A binder for this site had to cover exposed aromatic rings while accommodating the basic side chains and free backbone groups around them. The target was a methylated-DNA-[protein]-cysteine S-methyltransferase DNA binding domain-containing protein from the Microgenomates group, and the binder was a 93-residue miniprotein. Every structure and outcome here was computed by a predictive model, with nothing measured in the laboratory.

Target sequence: MPHLKNPGLFEKVYKIVRTIPKGKVATYGQIAEILGTRDARKVGFALHANRDPNIPCHRVVSKEGQVAVNYAFGGGWKEQKRRLVKEGIGFKDLPRGKAGEMHVDLEKHLWTPEI

Starting binder: SKAKYARAVDLMMEGLAELGGSEAEFLIDVFENFKGEIVEQFPTAHEFSETFVSFVQLLIDGDWDDDPSEEELKELRAIKKHFASPAFKAKLN

Computed backbone of the complex, before any changes:
């Protein structure tokens, strides 16, 4: 069977990201697990390389729920946060260094796909 | 052109291999995993190179599960310096 027709890793990542529901987030590690790779940074590369504004990359956060300092599409972590808040996503209110204001409340908002 | 693009990818992988270290090995693996998609995603080798340098900066910034160690930062900064340099960018022409 020709494996040359399989979608590439960029396309596989974007396909999964499109399925993250509004009001939920996924971690880079969750997406990596679904793809069968062990390196979440590869997922991060695909999301960083994304040029399609319709792919909801803002719904992907770190293992601890942290939004990206250099979030693509202009404005860094504050823009990613603003988009998530608009979708009803709550953030932790704890004062810290890179603290709770940058961290999604994963207990409430972590995506739990059936696999 | 495709010949320039193939050369650019080879030059980037050769540069990473020469710099060495665990971060360079990771980035070589990234290139291998994305090799077939790079041409489709980016219209030119210069645009890919700019995105790659920007991604190295994200690794330096530590937006992932773990912050980089001092050793990893040293490696990543050397990688960024090499690929952001005018000398390397000129090779992409």
């Amino acid at each position: 069977m020709p494996h040359l027709k399989n979608p590439g890793l960029f396309e596989k990542v974007y396909k999964i990201v499109r399925t993250i529901p509004k009001g939920k987030v996924a971690t880079y590690g969750q997406i990596a697990e679904i793809l069968g790779t062990r390196d979440a940074r590869k997922v991060g590369f695909a999301l960083h390389a994304n040029r399609d504004p319709n792919i909801p990359c803002h719904r992907v956060v770190s293992k601890e729920g942290q939004v990206a300092v250099n979030y693509a599409f202009g404005g860094g972590w504050k823009e990613q946060k603003r988009r998530l808040v608009k979708e009803g996503i709550g953030f932790k209110d704890l004062p810290r260094g890179k603290a709770g204001e940058m961290h999604v409340d994963l207990e409430k908002h972590l995506w739990t796909p059936e696999i | 052109s495709k010949a320039k693009y193939a050369r650019a990818v080879d030059l980037m992988m050769e540069g990473l291999a020469e710099l060495g270290g665990s971060e360079a090995e990771f980035l070589i693996d990234v290139f291998e995993n994305f090799k077939g998609e790079i041409v489709e995603q980016f219209p030119t080798a210069h645009e890919f190179s700019e995105t790659f340098v920007s991604f190295v900066q994200l690794l330096i910034d530590g937006d992932w599960d773990d912050d980089p160690s001092e050793e990893e930062l040293k490696e990543l900064r050397a990688i960024k310096k090499h690929f952001a340099s005018p000398a390397f960018k000129a090779k992409l022409n």

Each design added mutations to the parent sequence, meaning the best binder so far. Mutated residues belong to the binder, and the residues they contact belong to the target.

## Design 1

Asp29→Ile + Gln41→Val replaced two polar residues. Asp29 had formed a salt bridge with target Lys42, while Gln41 had touched Phe10 and hydrogen-bonded to Tyr14 and the Ala49 backbone. Predicted binding was sharply reduced, and the binder could not be placed reliably. Neither new side chain can make those polar bonds, a likely cause.

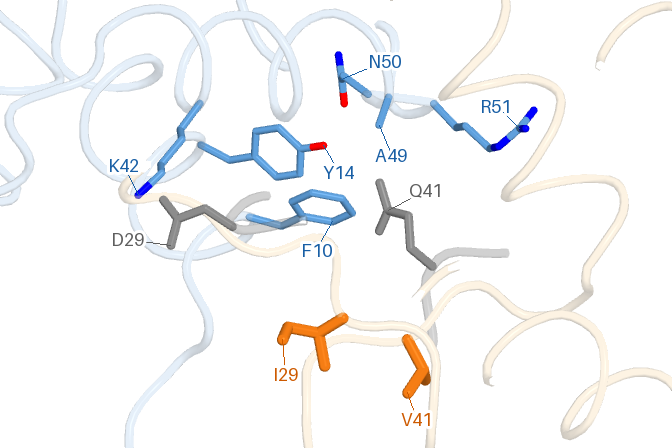
Gln41→Val + Asp29→Ile overlaid on the parent pose, with old side chains gray, new ones orange, and target residues including Phe10, Tyr14 and Lys42 blue. In every panel, a dashed line is a polar contact in that particular model; some don't hold up in repeat predictions, and the text doesn't count them.

## Design 2

Asn33→Glu + Leu59→Asp put acids where the binder had rested against target Lys42 and Arg41. Predicted binding was essentially unchanged. Both acids formed salt bridges, which perhaps only repaid the cost of stripping water from the charges.

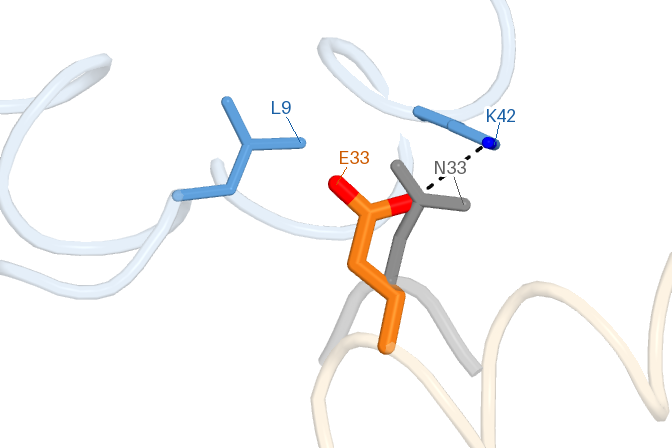
Asn33→Glu beside target Leu9 and Lys42.

## Design 3

Asp29→Phe + Glu37→Gln altered the partner of target Lys42 and a glutamate hydrogen-bonded to the backbone of Leu9, Phe10 and Glu11. The result was a large reduction in predicted binding, with no dependable pose. Loss of Asp29 was shared with Design 1, which suggested that its charge mattered without isolating it.

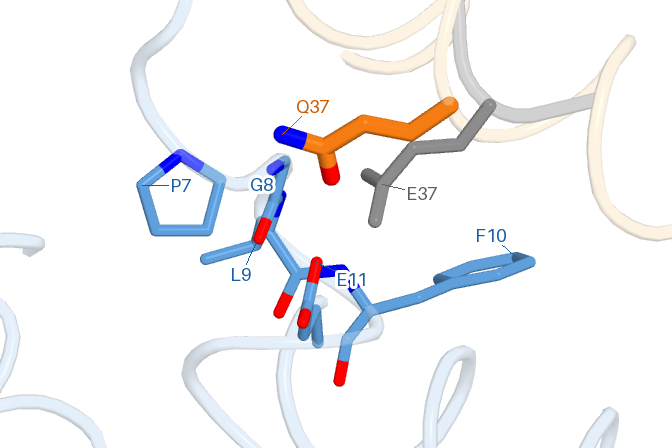
Glu37→Gln overlaid on the parent pose near target Leu9, Phe10 and Glu11.

## Design 4

Ser54→Thr + Phe55→Val + Asp67→Glu changed residues that had, respectively, hydrogen-bonded to target His48, covered Phe45 and His48, and paired with Lys98. Predicted binding was reduced. The pose was too uncertain for contacts to explain why.

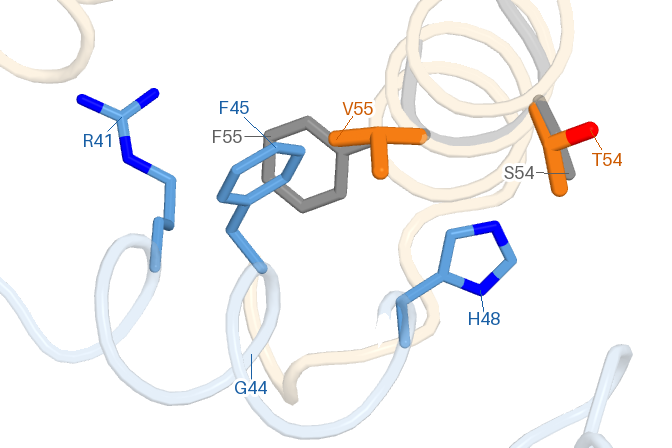
Phe55→Val + Ser54→Thr overlaid on the parent pose near target Phe45 and His48.

## Design 5

Trp64→Phe + Asp66→Phe changed the loop after binder helix 3. Trp64 had lain against target Tyr28, Arg41 and Gly44, whereas Asp66 had no steady partner. Predicted binding improved greatly, and this became the parent sequence. Phe64 retained Tyr28 and Gly44, while Phe66 settled against Arg41. A new contact at position 66, or removal of its charge, may have helped, though the two mutations were not separated.

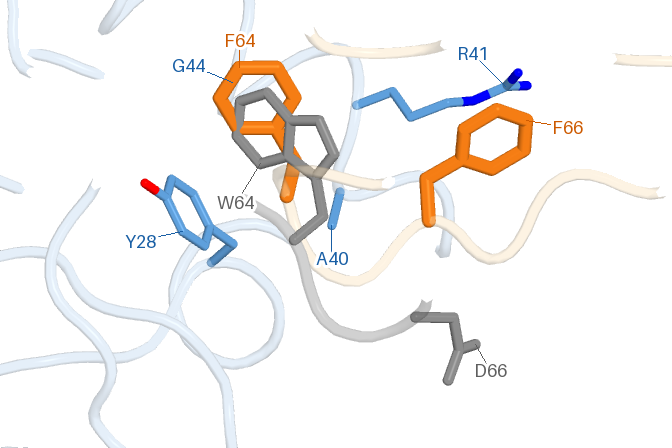
Trp64→Phe + Asp66→Phe near target Tyr28, Arg41 and Gly44.

## Design 6

Glu47→Asp + Phe64→Arg shortened the acid paired with target Arg51 and replaced the ring against Tyr28 and Gly44. This greatly reduced predicted binding. Asp47 kept the salt bridge, but Arg64 only grazed Ser62, making lost aromatic packing the likelier cause.

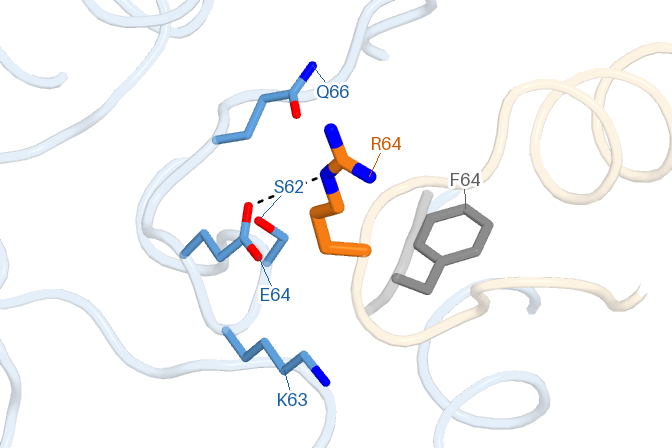
Phe64→Arg near target Ser62 and Lys63, with the parent overlaid on the new pose.

## Design 7

Phe26→Ala + Phe55→Ile removed two rings, one against target Asp39, Arg41 and Lys42, the other against Phe45 and His48. Predicted binding fell steeply. Ile55 kept both partners, but Ala26 hardly reached the target, and the binder shifted, losing contacts along helix 2. Alanine may have been too small to brace that helix.

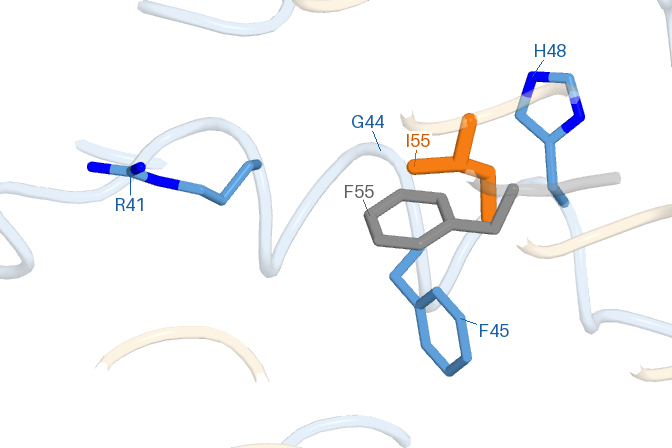
Phe55→Ile beside target Phe45 and His48.

## Design 8

Phe55→Tyr + Leu58→Val modified the ring against target Phe45 and His48 and the leucine against His48 and Asn70. There was no clear change in predicted binding. Tyr55 preserved the packing and hydrogen-bonded to the Arg41 backbone, while Val58 touched only Asn70, so gains and losses may have balanced.

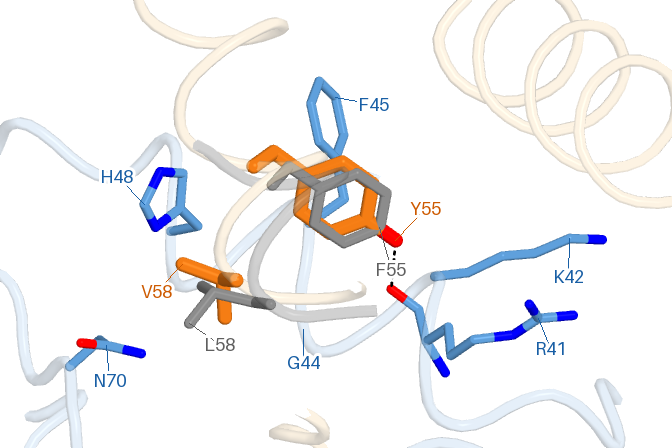
Phe55→Tyr + Leu58→Val near target Arg41, Phe45, His48 and Asn70.

## Design 9

Glu47→Arg + Phe66→Glu reversed the charge paired with target Arg51 and replaced the ring against Arg41. Predicted binding was reduced. Arg47 now lay near Arg51, and Glu66, although paired with Arg41, sat close to Asp39. Repulsion at either site could have been responsible.

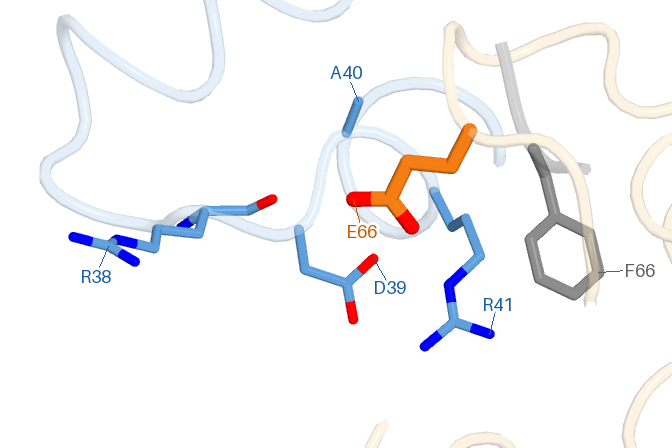
Phe66→Glu beside target Asp39 and Arg41.

## Design 10

Phe34→Ile + Leu58→Ser trimmed two side chains. Phe34 had touched target Leu9, Phe10, Phe45 and Ala46, and Leu58 had touched His48 and Asn70. Predicted binding improved, and both mutations were carried forward. Ile34 kept all its partners but Ala46, while Ser58 and the backbone of binder Ser54 hydrogen-bonded to Asn70. Less bulk may have let the helices seat better.

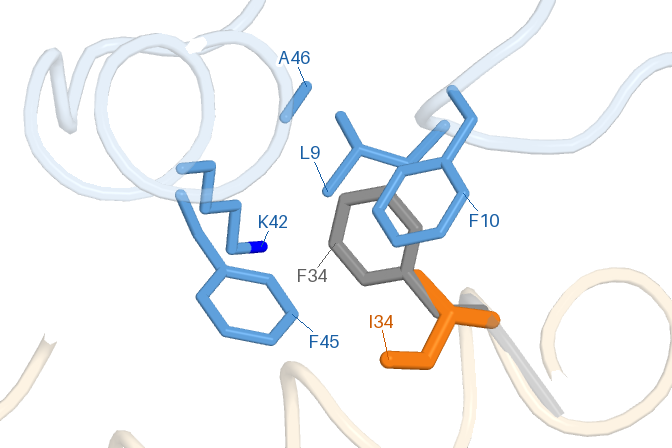
Phe34→Ile among target Leu9, Phe10 and Phe45.

## Design 11

Glu37→Asp + Asp61→Glu shortened the acid bonded to the target backbone from Leu9 to Glu11 and lengthened the one against Val69. Predicted binding held steady. Asp37 lost the Glu11 bond but kept those to Leu9 and Phe10, which apparently sufficed, and Glu61 still touched Val69.

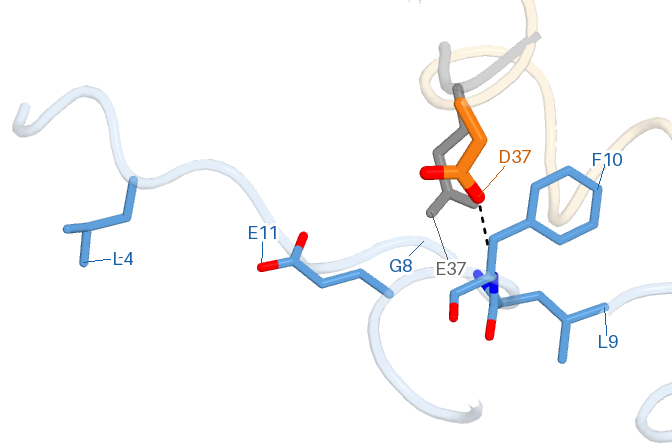
Glu37→Asp beside target Leu9, Phe10 and Glu11.

## Design 12

Phe26→Arg + Asp63→Met + Phe64→Leu replaced the ring against target Asp39, Arg41 and Lys42, an acid bonded to the Val69 and Asn70 backbone, and the ring against Tyr28 and Gly44. Predicted binding was greatly reduced, and no reliable arrangement emerged. Losing the loop's acid and ring together was a plausible cause, but the effects could not be separated.

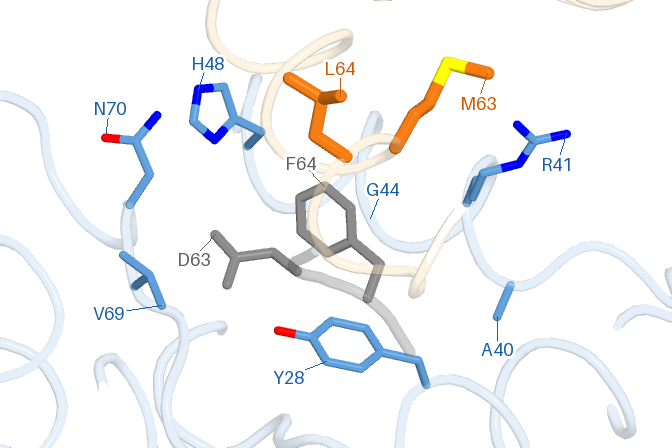
Asp63→Met + Phe64→Leu overlaid on the parent pose near target Tyr28, Val69 and Asn70.

## Design 13

Asp65→Glu + Phe66→Gln changed the loop residues meeting target Ser62 and Lys63, and Arg41, respectively. Predicted binding stayed about the same. Glu65 reached the backbone of Tyr28 and Gly29, and Gln66 hydrogen-bonded to Arg41. Polar contacts thus seemed able to stand in for the ring at position 66.

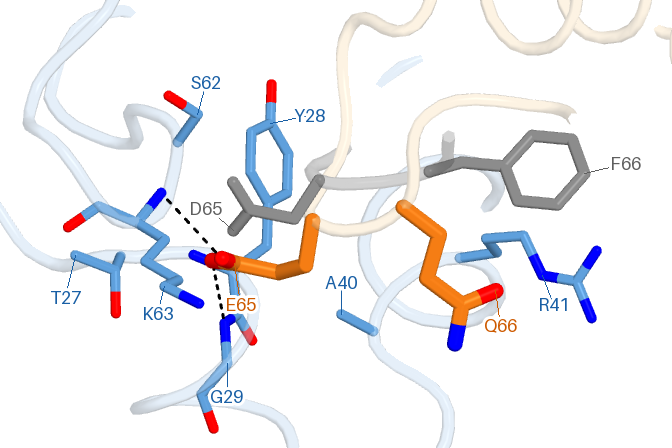
Asp65→Glu + Phe66→Gln near target Tyr28, Gly29, Arg41 and Lys63.

## Design 14

Glu23→Asp + Ser54→Arg altered a salt-bridge partner of target Arg41 and a serine bonded to His48 and Asn70. The pair left predicted binding essentially unchanged. Both new residues made only marginal contact, but fresh hydrogen bonds from binder Ser58 to His48 and from binder Asp61 to Asn70 may have compensated.

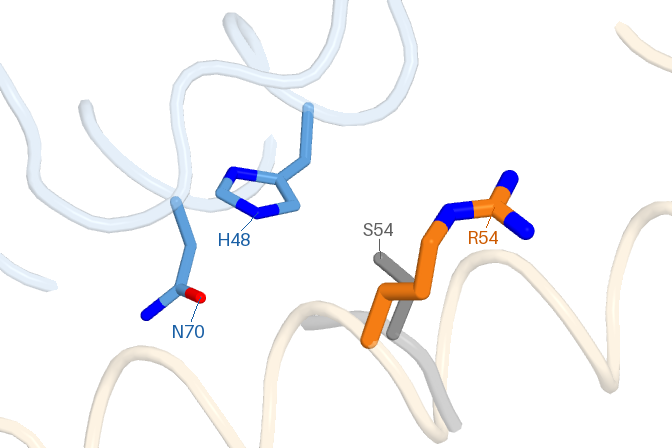
Ser54→Arg near target His48 and Asn70.

## Design 15

Phe42→Val + Thr51→Tyr changed two residues that had both contacted target Ala49 and Arg51, with Thr51 also touching His48. A reduction in predicted binding followed. Tyr51 rested on Arg51, which Val42 scarcely reached, and binder Gln41 lost its hold on Phe10, Tyr14 and Ala49. Redistributing the bulk probably dislodged that glutamine.

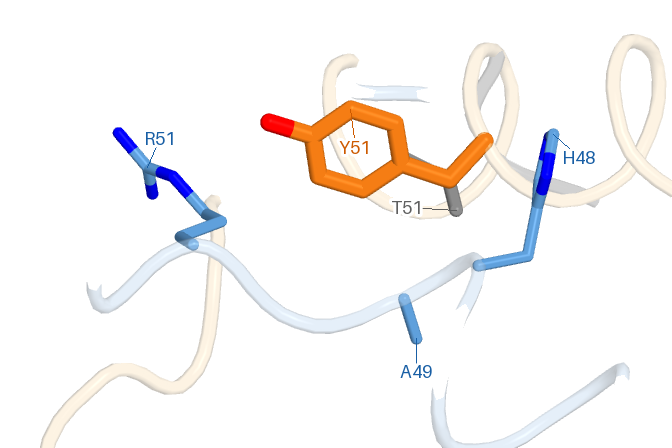
Thr51→Tyr beside target His48, Ala49 and Arg51.

## Design 16

Ile34→Ser + Phe55→Ile + Phe64→Trp spanned the interface. Ile34 had touched target Leu9, Phe10 and Phe45; Phe55 had touched Gly44, Phe45 and His48; and Phe64 had touched Tyr28 and Gly44. Predicted binding improved, giving a new parent sequence. Ser34 kept Phe10, Ile55 kept Phe45 and His48, and Trp64 extended its reach to Arg41, Phe45 and His48. Binder Leu27 and Phe31 also met Phe45. The smaller residues may have made room for tryptophan, although no single mutation could be credited.

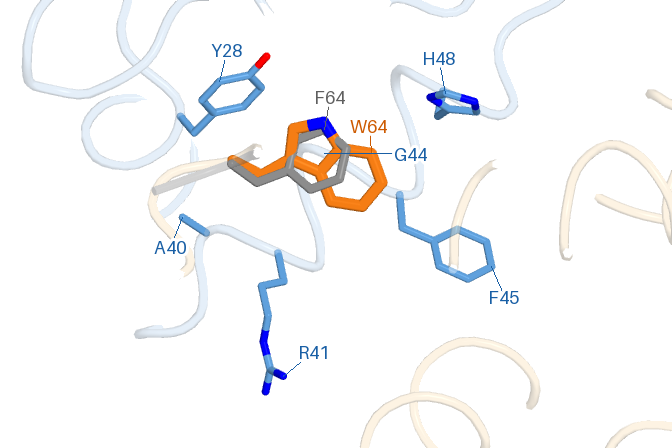
Phe64→Trp among target Tyr28, Arg41, Phe45 and His48.

## Design 17

Phe26→Arg + Ile55→Val replaced the ring against target Asp39, Arg41 and Lys42 and shortened the side chain against Phe45 and His48. Predicted binding was about unchanged. Val55 kept both partners, while Arg26 lay along Arg41 and formed a salt bridge with Asp39 that perhaps offset the repulsion between the arginines.

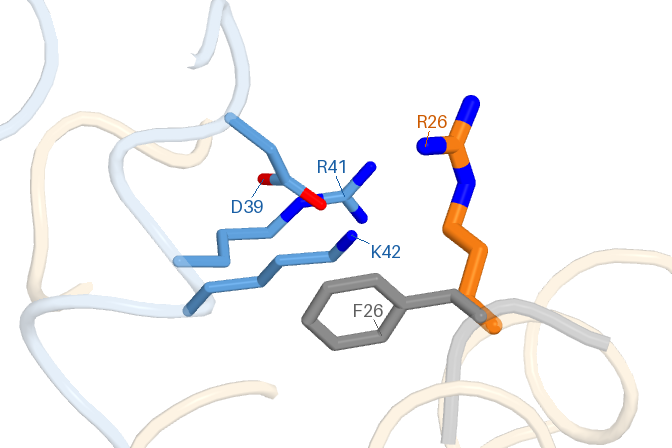
Phe26→Arg beside target Asp39, Arg41 and Lys42.

## What the predictions favored

Design 16 was the best overall, with greatly improved predicted binding relative to the start and a confidently modelled interface. It carried Phe34→Ser + Phe55→Ile + Leu58→Ser + Asp66→Phe, with position 64 back at tryptophan.

Final binder: SKAKYARAVDLMMEGLAELGGSEAEFLIDVFENSKGEIVEQFPTAHEFSETFVSIVQSLIDGDWDFDPSEEELKELRAIKKHFASPAFKAKLN

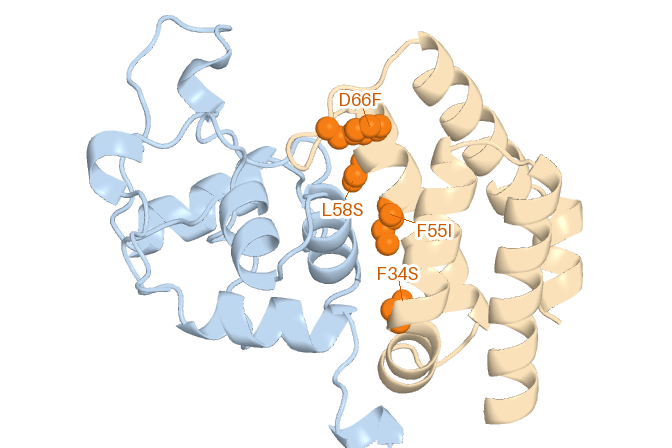
The final complex, with the target pale blue, the binder pale orange, and side chains that differ from the start as orange spheres.

The predictions favored an aromatic residue at binder position 64, against target Tyr28 and Gly44, and a hydrophobic one at 55, against Phe45 and His48. Position 55 needed no ring when Trp64 and serines at 34 and 58 accompanied it. Beside target Arg41, the better designs had a large side chain at 26 and an uncharged one, phenylalanine or glutamine, at 66.

Around this core, they kept acids at binder positions 37 and 63 for the target backbone, acids at 29 and 47 for target Lys42 and Arg51, and Gln41 for target Tyr14 and Ala49. The predictions disfavored combinations that removed these polar anchors, took the ring from 64, cut 26 to alanine, put an acid at 66, or moved bulk from 42 to 51. Because mutations always came in groups, each preference remains an inference that may depend on the neighboring residues.